# Reviewing a nanobody interface on CcmA

The surface this nanobody covered combined a helical patch of aromatic side chains, loops bearing charged and polar residues, and a strand tyrosine near a leucine. It belongs to CcmA, the ATP-binding protein of a heme ABC exporter from Pseudomonadota. All structures and outcomes here were computed, and none was measured.

Target sequence: MKLTADNLTCERGGRIVFAGIGFSLGEGQLMQLTGPNGAGKSSLLRLIAGLNEAAAGTLVLAGGDSDLTIGQQAHYIAHQEAVKTALTVEENLAFWRDFLGGGSLEAALEAFALSRFASFQAGLLSAGQKRRLALARLALITRRLWLLDEPTVGLDTASLARLVAVMSAHLDRGGMIIAATHVPLGRDPDLRLDLEGRT

Starting nanobody: QVQLVESGGGLVQPRGSLRLSCAASGFTKSIQFFSWYRQAPGKEREMVSTIDRLTGSTNYSDSVKGRFTISRDNAKNTVYLHMNSLKPEDTAVYYCNAYTPLDDPWGQGTQVTVSS

The two are predicted to dock like this:
């Protein structure tokens, strides 16, 4: 499985956000996205996830399911990822498992230290707890490509270590990660892409 | 952004039928799931039914199984709730909801009243 971008160009409101972006990401590889806020890190992740259209260029996931978009075969965790506040923590995870397939709710809750909150309505969670709930999908549902937008923001030291462990295990199994972050991820990235000045 | 507009609510007699519609606009390709929720006076909002936009897989709360059917028309970006065998207990404001990785938008709701 290999994700290849060639001459990707993103435009928003008639303004070029970035242009001429190219990369090739293979199994077990981590790509780190860097650049100042507003340089297009989130725009690139959303473009790969199929939430925006490219103004130019190509993006191909070789070895994937041709009947699915890239985003349907990926985890995309937005900077401020929504959770279903009307559902409990357990119901949020069960909702995704029931439609997307997945493993153990118990294991996913434990991976992010949410087991004691399972019956809590998600609207009652702190911002940090909601963040961990959004990330718990990484441990619940198997996807080969992870698109993570500032995944470490709002995490305490213990939660960061849990995320790093989950990410490391994913890479060790031949998974792929693109992460927009300035924080060390416990291993050196195989690729670095700096979006500063790429207009 | 995704925006949702419900329609089709109204007053209906017990054992009657009603069809709710929810039209989605904006970047509808980002929608993974459509859901119907309802909220009766003095009660918390509860899930009624959900449909996967791409696969068409559905889920129903126990209270509506066999009576309600959720469906979608992706060409029209519209989801429907077909309600049959209505009971006074089904009286509520019904809300359309969508899930996307970017947000979890809600419609403004449509009132369904089943006369006793």

Numbering is sequential along each chain and follows no antibody scheme. Mutations always refer to the binder. Each variant was made from, and compared with, the baseline, meaning the best design up to that point.

## 1. Y99V

Binder Tyr99, in CDR3, hydrogen-bonded to target Glu81 and Arg137 and lay against Trp96. With valine there, the variant came out far behind in the prediction. It had no reliable docking arrangement, perhaps because the short, branched side chain could neither reach those polar partners nor fill the vacated space.

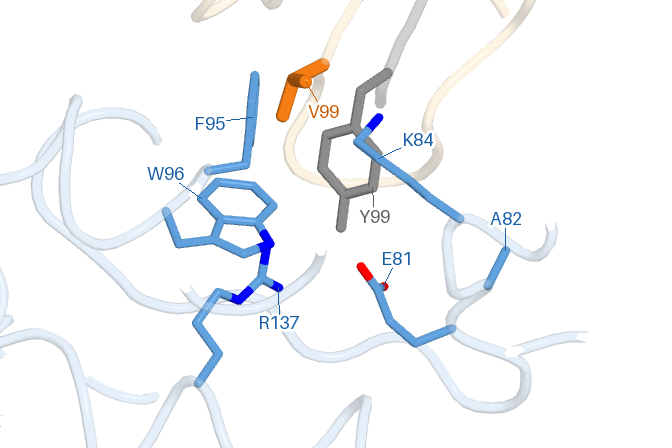
Y99V near target Glu81, Trp96 and Arg137, with the old side chain gray, the new one orange and target residues blue. Throughout, dashed lines are the polar contacts of just the one model drawn; only those that persist from model to model count as bonds in the text.

## 2. N97I

Binder Asn97, also in CDR3, formed a hydrogen bond with Lys84 on a target loop. The predicted effect of isoleucine was strongly negative, and the binder could not be placed with confidence. A hydrocarbon side chain cannot accept a hydrogen bond, so the lysine probably lost a useful partner.

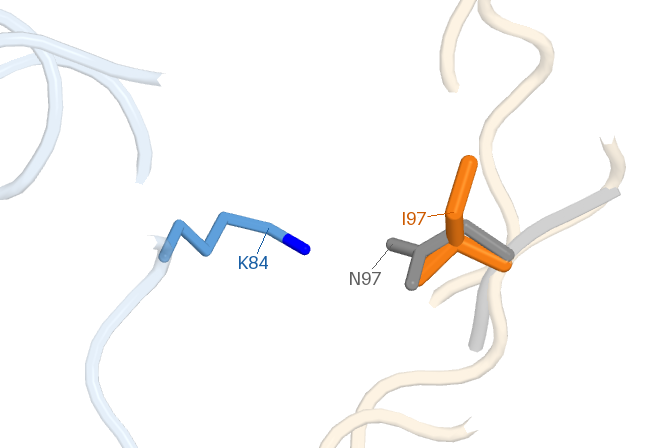
N97I, overlaid on the baseline pose, beside target Lys84.

## 3. F34M

Binder Phe34, in CDR1, had no consistent contact with the target. Methionine left the prediction essentially level, and the baseline stood. The new side chain also stayed off the target. Binder Pro101 lost contact with target Leu51, and binder Leu102 with Arg46 and Tyr76, at no evident net cost.

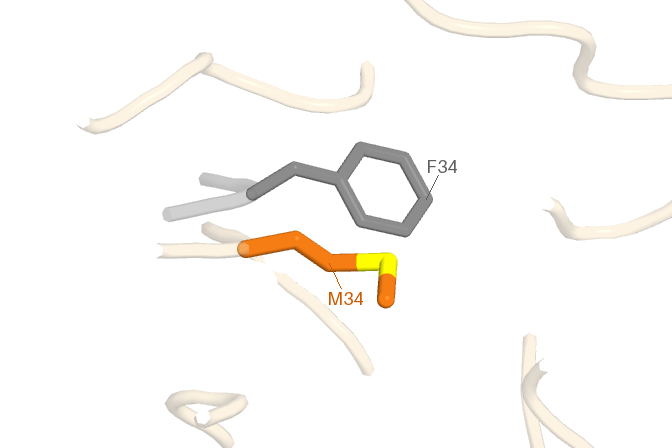
F34M, with no target residue near enough to be drawn.

## 4. L54N

Binder Leu54, in CDR2, rested against Gln72 on a target helix. The asparagine variant came out ahead in the prediction and became the baseline.

Asn54 only grazed Gln72. Binder Pro101 gained a backbone hydrogen bond with target Ala82 but left Leu51, while binder Leu102 left Tyr76. A polar residue may suit this edge better, although the contacts do not clearly explain the gain.

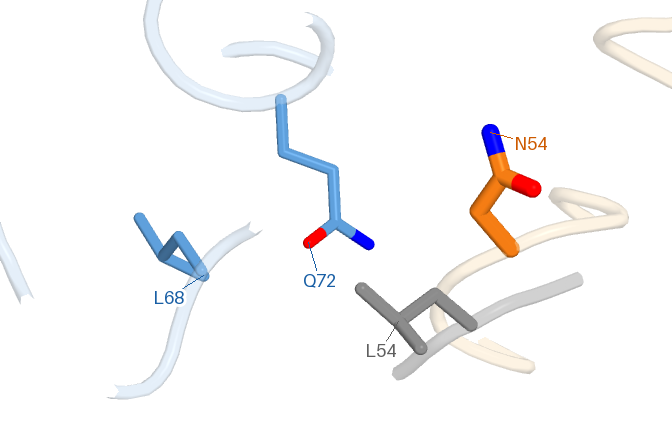
L54N near target Leu68 and Gln72.

## 5. N97A

This mutation shortened binder Asn97, the hydrogen-bond partner of target Lys84, to alanine. The variant fell far behind in the prediction, with no dependable binding mode. Since both a small and a bulky nonpolar replacement had fared badly, the missing amide was a likelier cause than crowding.

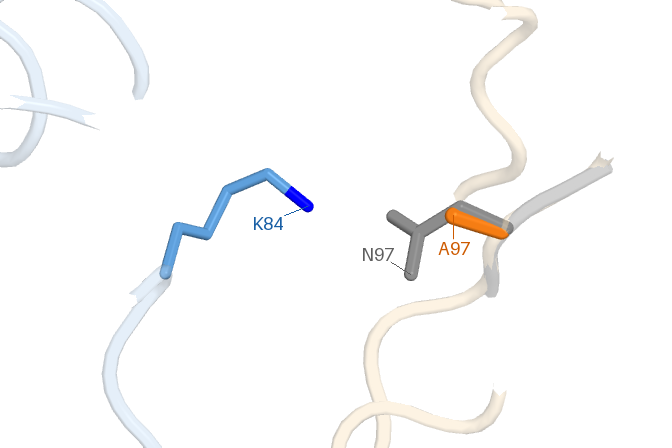
N97A, overlaid on the baseline pose, beside target Lys84.

## 6. S57Y

Binder Ser57, in CDR2, sat against Phe99 in the target's aromatic patch. Tyrosine had a negative predicted effect and was not kept. Despite its size, it made only marginal contact with Phe99, suggesting that a ring could not lie well against the target from this position.

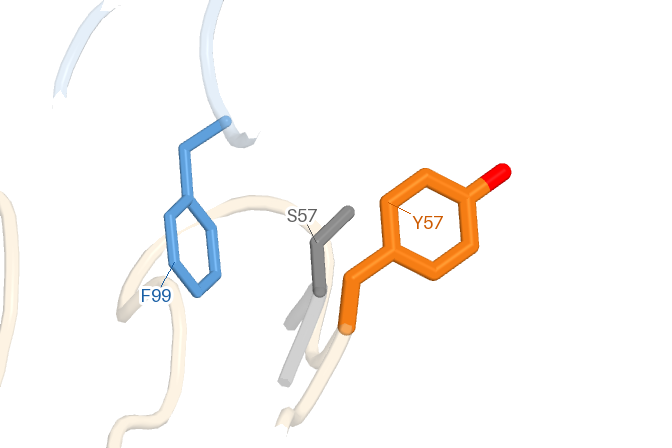
S57Y beside target Phe99.

## 7. Y99V

Valine at binder position 99 was tried again, now alongside Asn54. In this baseline, Tyr99 hydrogen-bonded to target Glu81, Arg137 and the backbone of Ala82, against which it also packed. The predicted effect was again strongly negative. The complex was left uncertain, consistent with valine being a poor fit in either background.

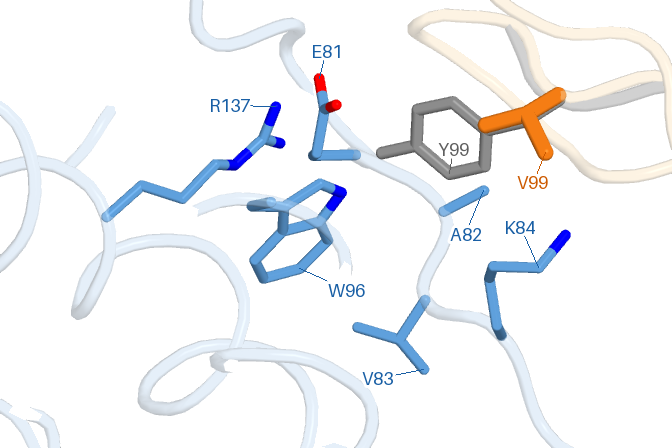
Y99V, overlaid on the baseline pose, near target Glu81, Ala82 and Arg137.

## 8. F33L + D52T

Binder Phe33, in CDR1, lay against target Phe95 and Phe99, and binder Asp52, in CDR2, also touched Phe99. The pair came out far behind in the prediction and yielded no convincing pose. Losing a ring from the aromatic cluster was a plausible cause, but neither mutation was tested alone.

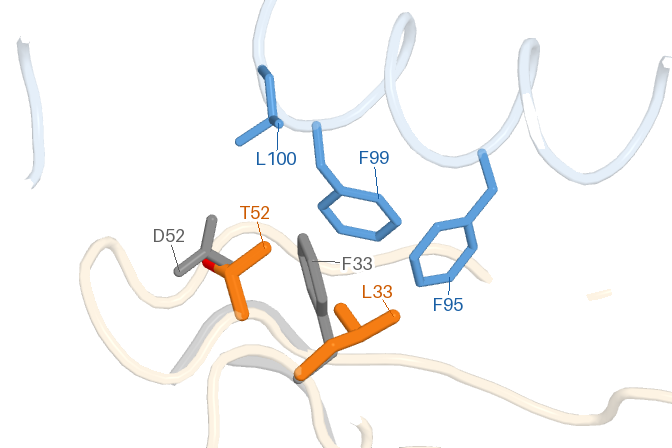
F33L + D52T, overlaid on the baseline pose, near target Phe95, Phe99 and Leu100.

## 9. Y99L

Leucine replaced binder Tyr99, which had been hydrogen-bonding to target Glu81, Arg137 and the Ala82 backbone. The predicted effect was strongly positive, and this variant became the baseline.

Leu99 packed against target Lys84 and Trp96. Binder Lys29 gained contact with target Leu51, and binder Tyr37 with Lys84, while the backbone bond from Pro101 to Ala82 disappeared. The tyrosine's hydrogen bonds were therefore dispensable. Leucine extends one carbon farther than valine, which may have let it fill the space between the tryptophan ring and the lysine's hydrocarbon stem.

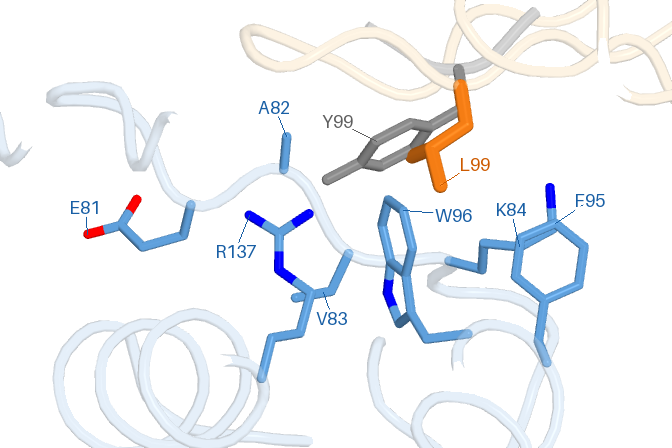
Y99L among target Glu81, Lys84, Trp96 and Arg137.

## 10. Q32E + P101F

Binder Gln32, in CDR1, touched target Trp96, and binder Pro101, in CDR3, touched Tyr76. Together the mutations came out ahead in the prediction, and both were carried forward.

Glu32 formed a salt bridge with target Arg137, and Phe101 covered Leu51 as well as Tyr76. Binder Ser35 gained a hydrogen bond to target Lys84, binder Asp104 packed against that lysine, and binder Leu102 met Gln80. Meanwhile, binder Lys29 lost target Gly50 and Leu51, and binder Phe33 lost Trp96. Charge pairing and broader nonpolar coverage could both have helped, and their shares could not be separated.

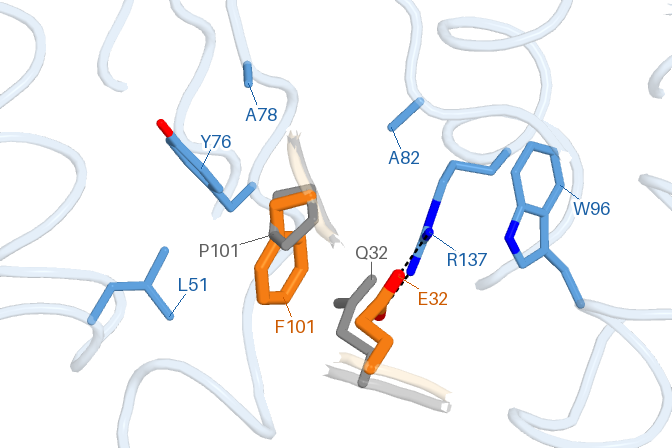
Q32E + P101F near target Leu51, Tyr76, Trp96 and Arg137.

## 11. D52W + L102I

Binder Asp52 contacted target Phe99, while binder Leu102, in CDR3, contacted Gln80. The predicted effect of changing both was negative, so the baseline held.

Trp52 reached target Leu100 as well as Phe99, and Ile102 kept Gln80. Binder Asn54 settled against target Gln72, but binder Asp104 lost Val83. Wider contact did not give a better design, and the contacts did not reveal which mutation was responsible.

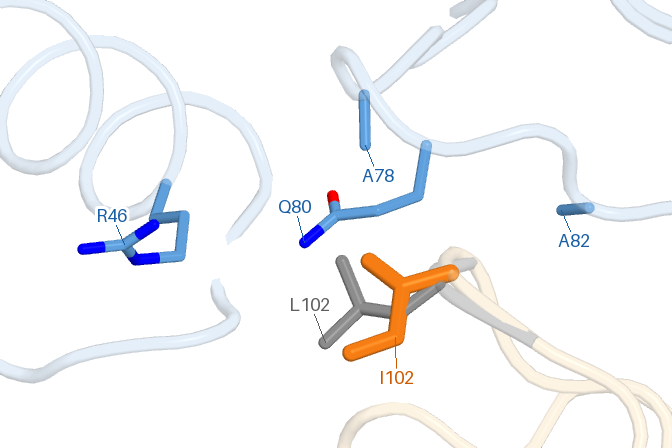
L102I near target Arg46, Gln80 and Ala82.

## 12. T100I

Binder Thr100, in CDR3, only brushed target Ala82. Isoleucine put the variant far behind in the prediction, without a trustworthy pose. So light a contact does not account for the loss, though the threonine may have helped shape the loop between Leu99 and Phe101.

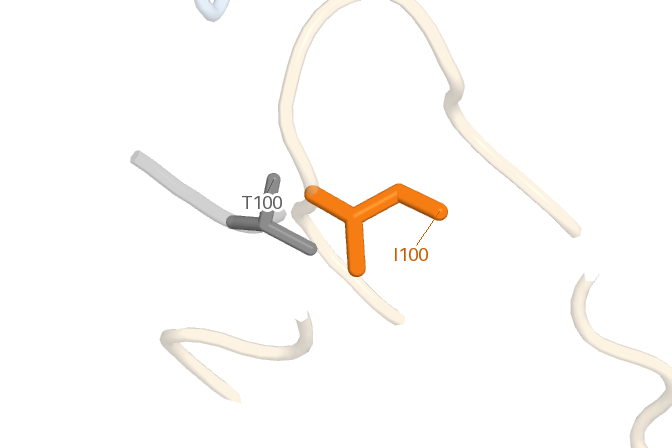
T100I, with no target residue within drawing range.

## 13. L99K + D104Y

Binder Leu99 packed against target Val83 and Lys84. Binder Asp104, in CDR3, lay along Val83, Lys84 and Thr85, hydrogen-bonding to that threonine's side chain and backbone. The predicted effect was strongly negative, and no reliable complex emerged. Adding a positive charge near target Lys84 and Arg137 while removing a nearby negative one probably hurt, though either mutation might have been enough.

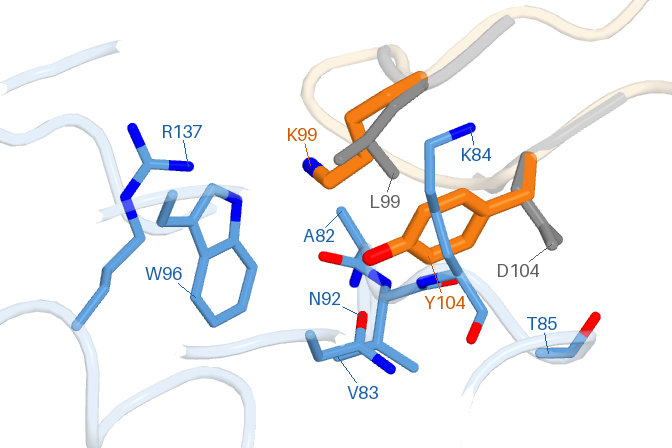
L99K + D104Y, overlaid on the baseline pose, near target Val83, Lys84, Thr85 and Arg137.

## 14. N59K + F101Y

Binder Asn59, in CDR2, touched target Phe99, and binder Phe101 covered Leu51 and Tyr76. The prediction was about unchanged, and neither mutation was adopted.

Lys59 touched target Asp98 as well as Phe99, Tyr101 kept the same partners as phenylalanine, and binder Lys29 regained target Leu51. Both positions appeared tolerant of these changes, unless opposing effects cancelled.

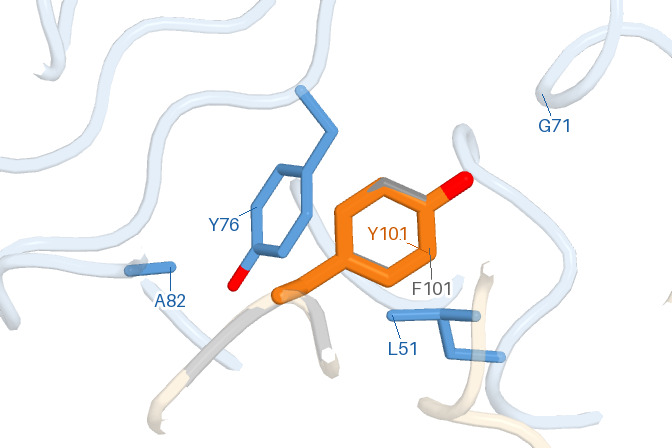
F101Y near target Leu51 and Tyr76.

## 15. T58D + D104G

Binder Thr58, in CDR2, made glancing contact with target Phe99, while binder Asp104 held the loop from Val83 to Thr85. This variant came out far behind in the prediction, its placement unresolved. Glycine removed the side chain that engaged the loop, a likely cost, but the new charge at position 58 could also have contributed.

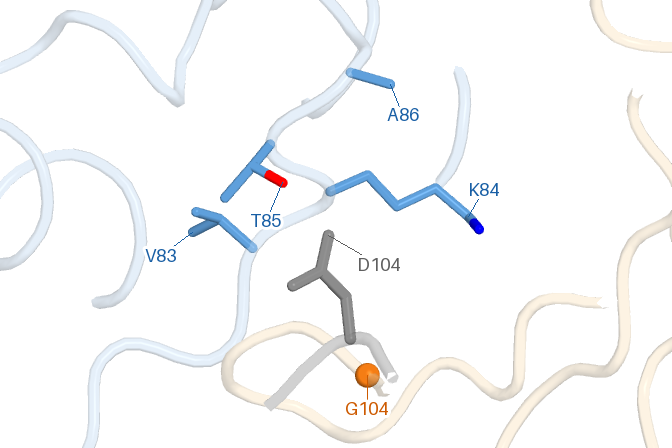
D104G, overlaid on the baseline pose, beside target Val83, Lys84 and Thr85.

## 16. T50M + N97Y

Binder Thr50, in CDR2, sat against target Phe95 and Phe99, and binder Asn97 hydrogen-bonded to Lys84. Enlarging both had a strongly negative predicted effect and left no credible pose. The earlier replacements of Asn97 suggested that losing it could explain this, so methionine's own effect remained unknown.

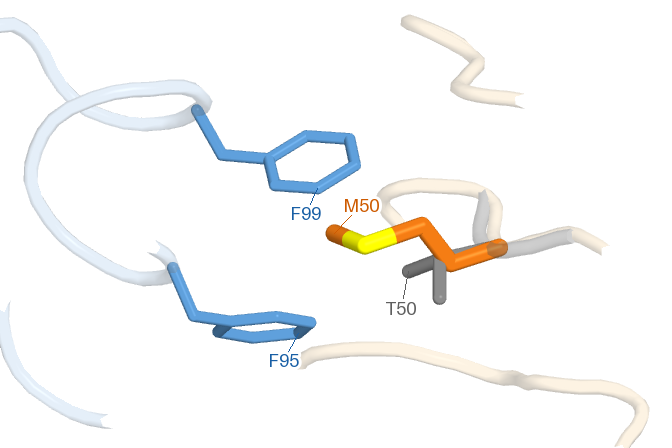
T50M, overlaid on the baseline pose, near target Phe95 and Phe99.

## 17. F27I + D104F

Binder Phe27, in CDR1, packed against target Arg46 and Leu51, and binder Asp104 engaged Val83, Lys84 and Thr85. The variant came out behind in the prediction and was set aside.

The binder shifted on the target. Ile27 kept only Leu51, while Phe104 met Lys84, Leu87, Phe95 and Trp96. Binder Ile31 and Glu32 reached target Gln72, Glu32 traded Arg137 for Arg143, and binder Phe33 lost target Phe95 and Leu100. The new ring may have drawn the binder toward the aromatic patch at the expense of established contacts, although F27I could share responsibility.

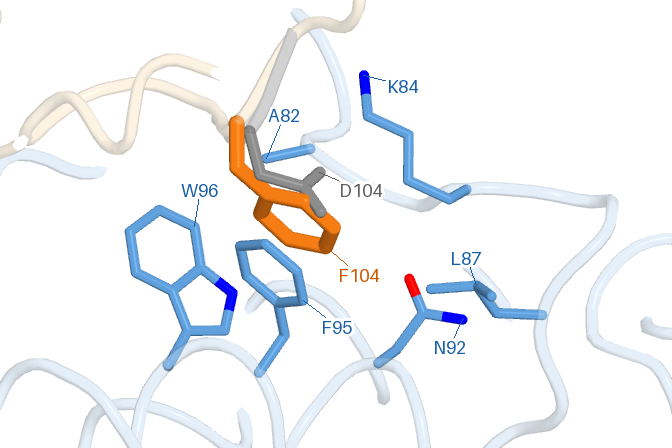
D104F, with the old binder overlaid on the new pose, near target Lys84, Leu87, Phe95 and Trp96.

## The resulting design

The best design was variant 10, carrying Q32E + L54N + Y99L + P101F. It came out far ahead of the start in the prediction, with a confidently modelled interface.

Final nanobody: QVQLVESGGGLVQPRGSLRLSCAASGFTKSIEFFSWYRQAPGKEREMVSTIDRNTGSTNYSDSVKGRFTISRDNAKNTVYLHMNSLKPEDTAVYYCNALTFLDDPWGQGTQVTVSS

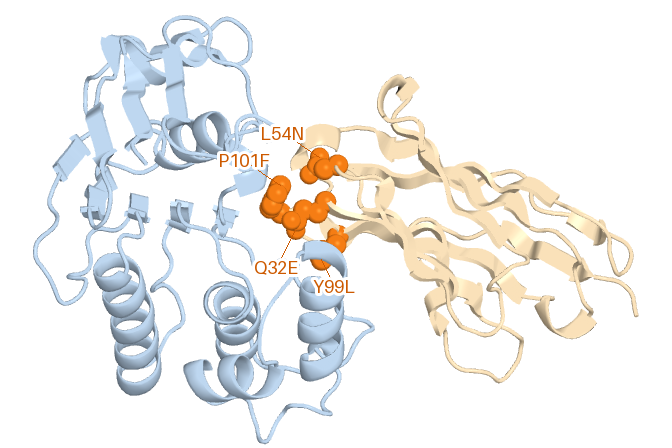
The final complex, with the target pale blue, the binder pale orange and side chains that differ from the start as orange spheres.

## What the target wants from a binder

The predictions favored close attention to the loop around target Lys84. Binder Asn97 and Ser35 hydrogen-bonded to the lysine, Leu99 packed against it and Val83, and Asp104 bonded to Thr85. Leucine at position 99 gave the clearest gain from a single mutation. Every variant replacing Asn97 or Asp104 fell behind, though Asp104 was never changed alone.

On the helical patch around target Phe95 and Phe99, the favored design kept aromatic Phe33 with compact residues at binder positions 50, 52 and 57, and polar Asn54 at the edge. It also offered an acid at position 32 to target Arg137 and a ring at position 101 to Leu51 and Tyr76, changes supported only as a pair. Binder Phe27 covered target Arg46 and Leu51, with Lys29 pairing with Glu53.

The predictions argued against valine at binder position 99, nonpolar replacements for Asn97, tyrosine at 57 and isoleucine at 100. With less certainty, they also discouraged positive charge facing target Lys84 and added bulk at binder position 52.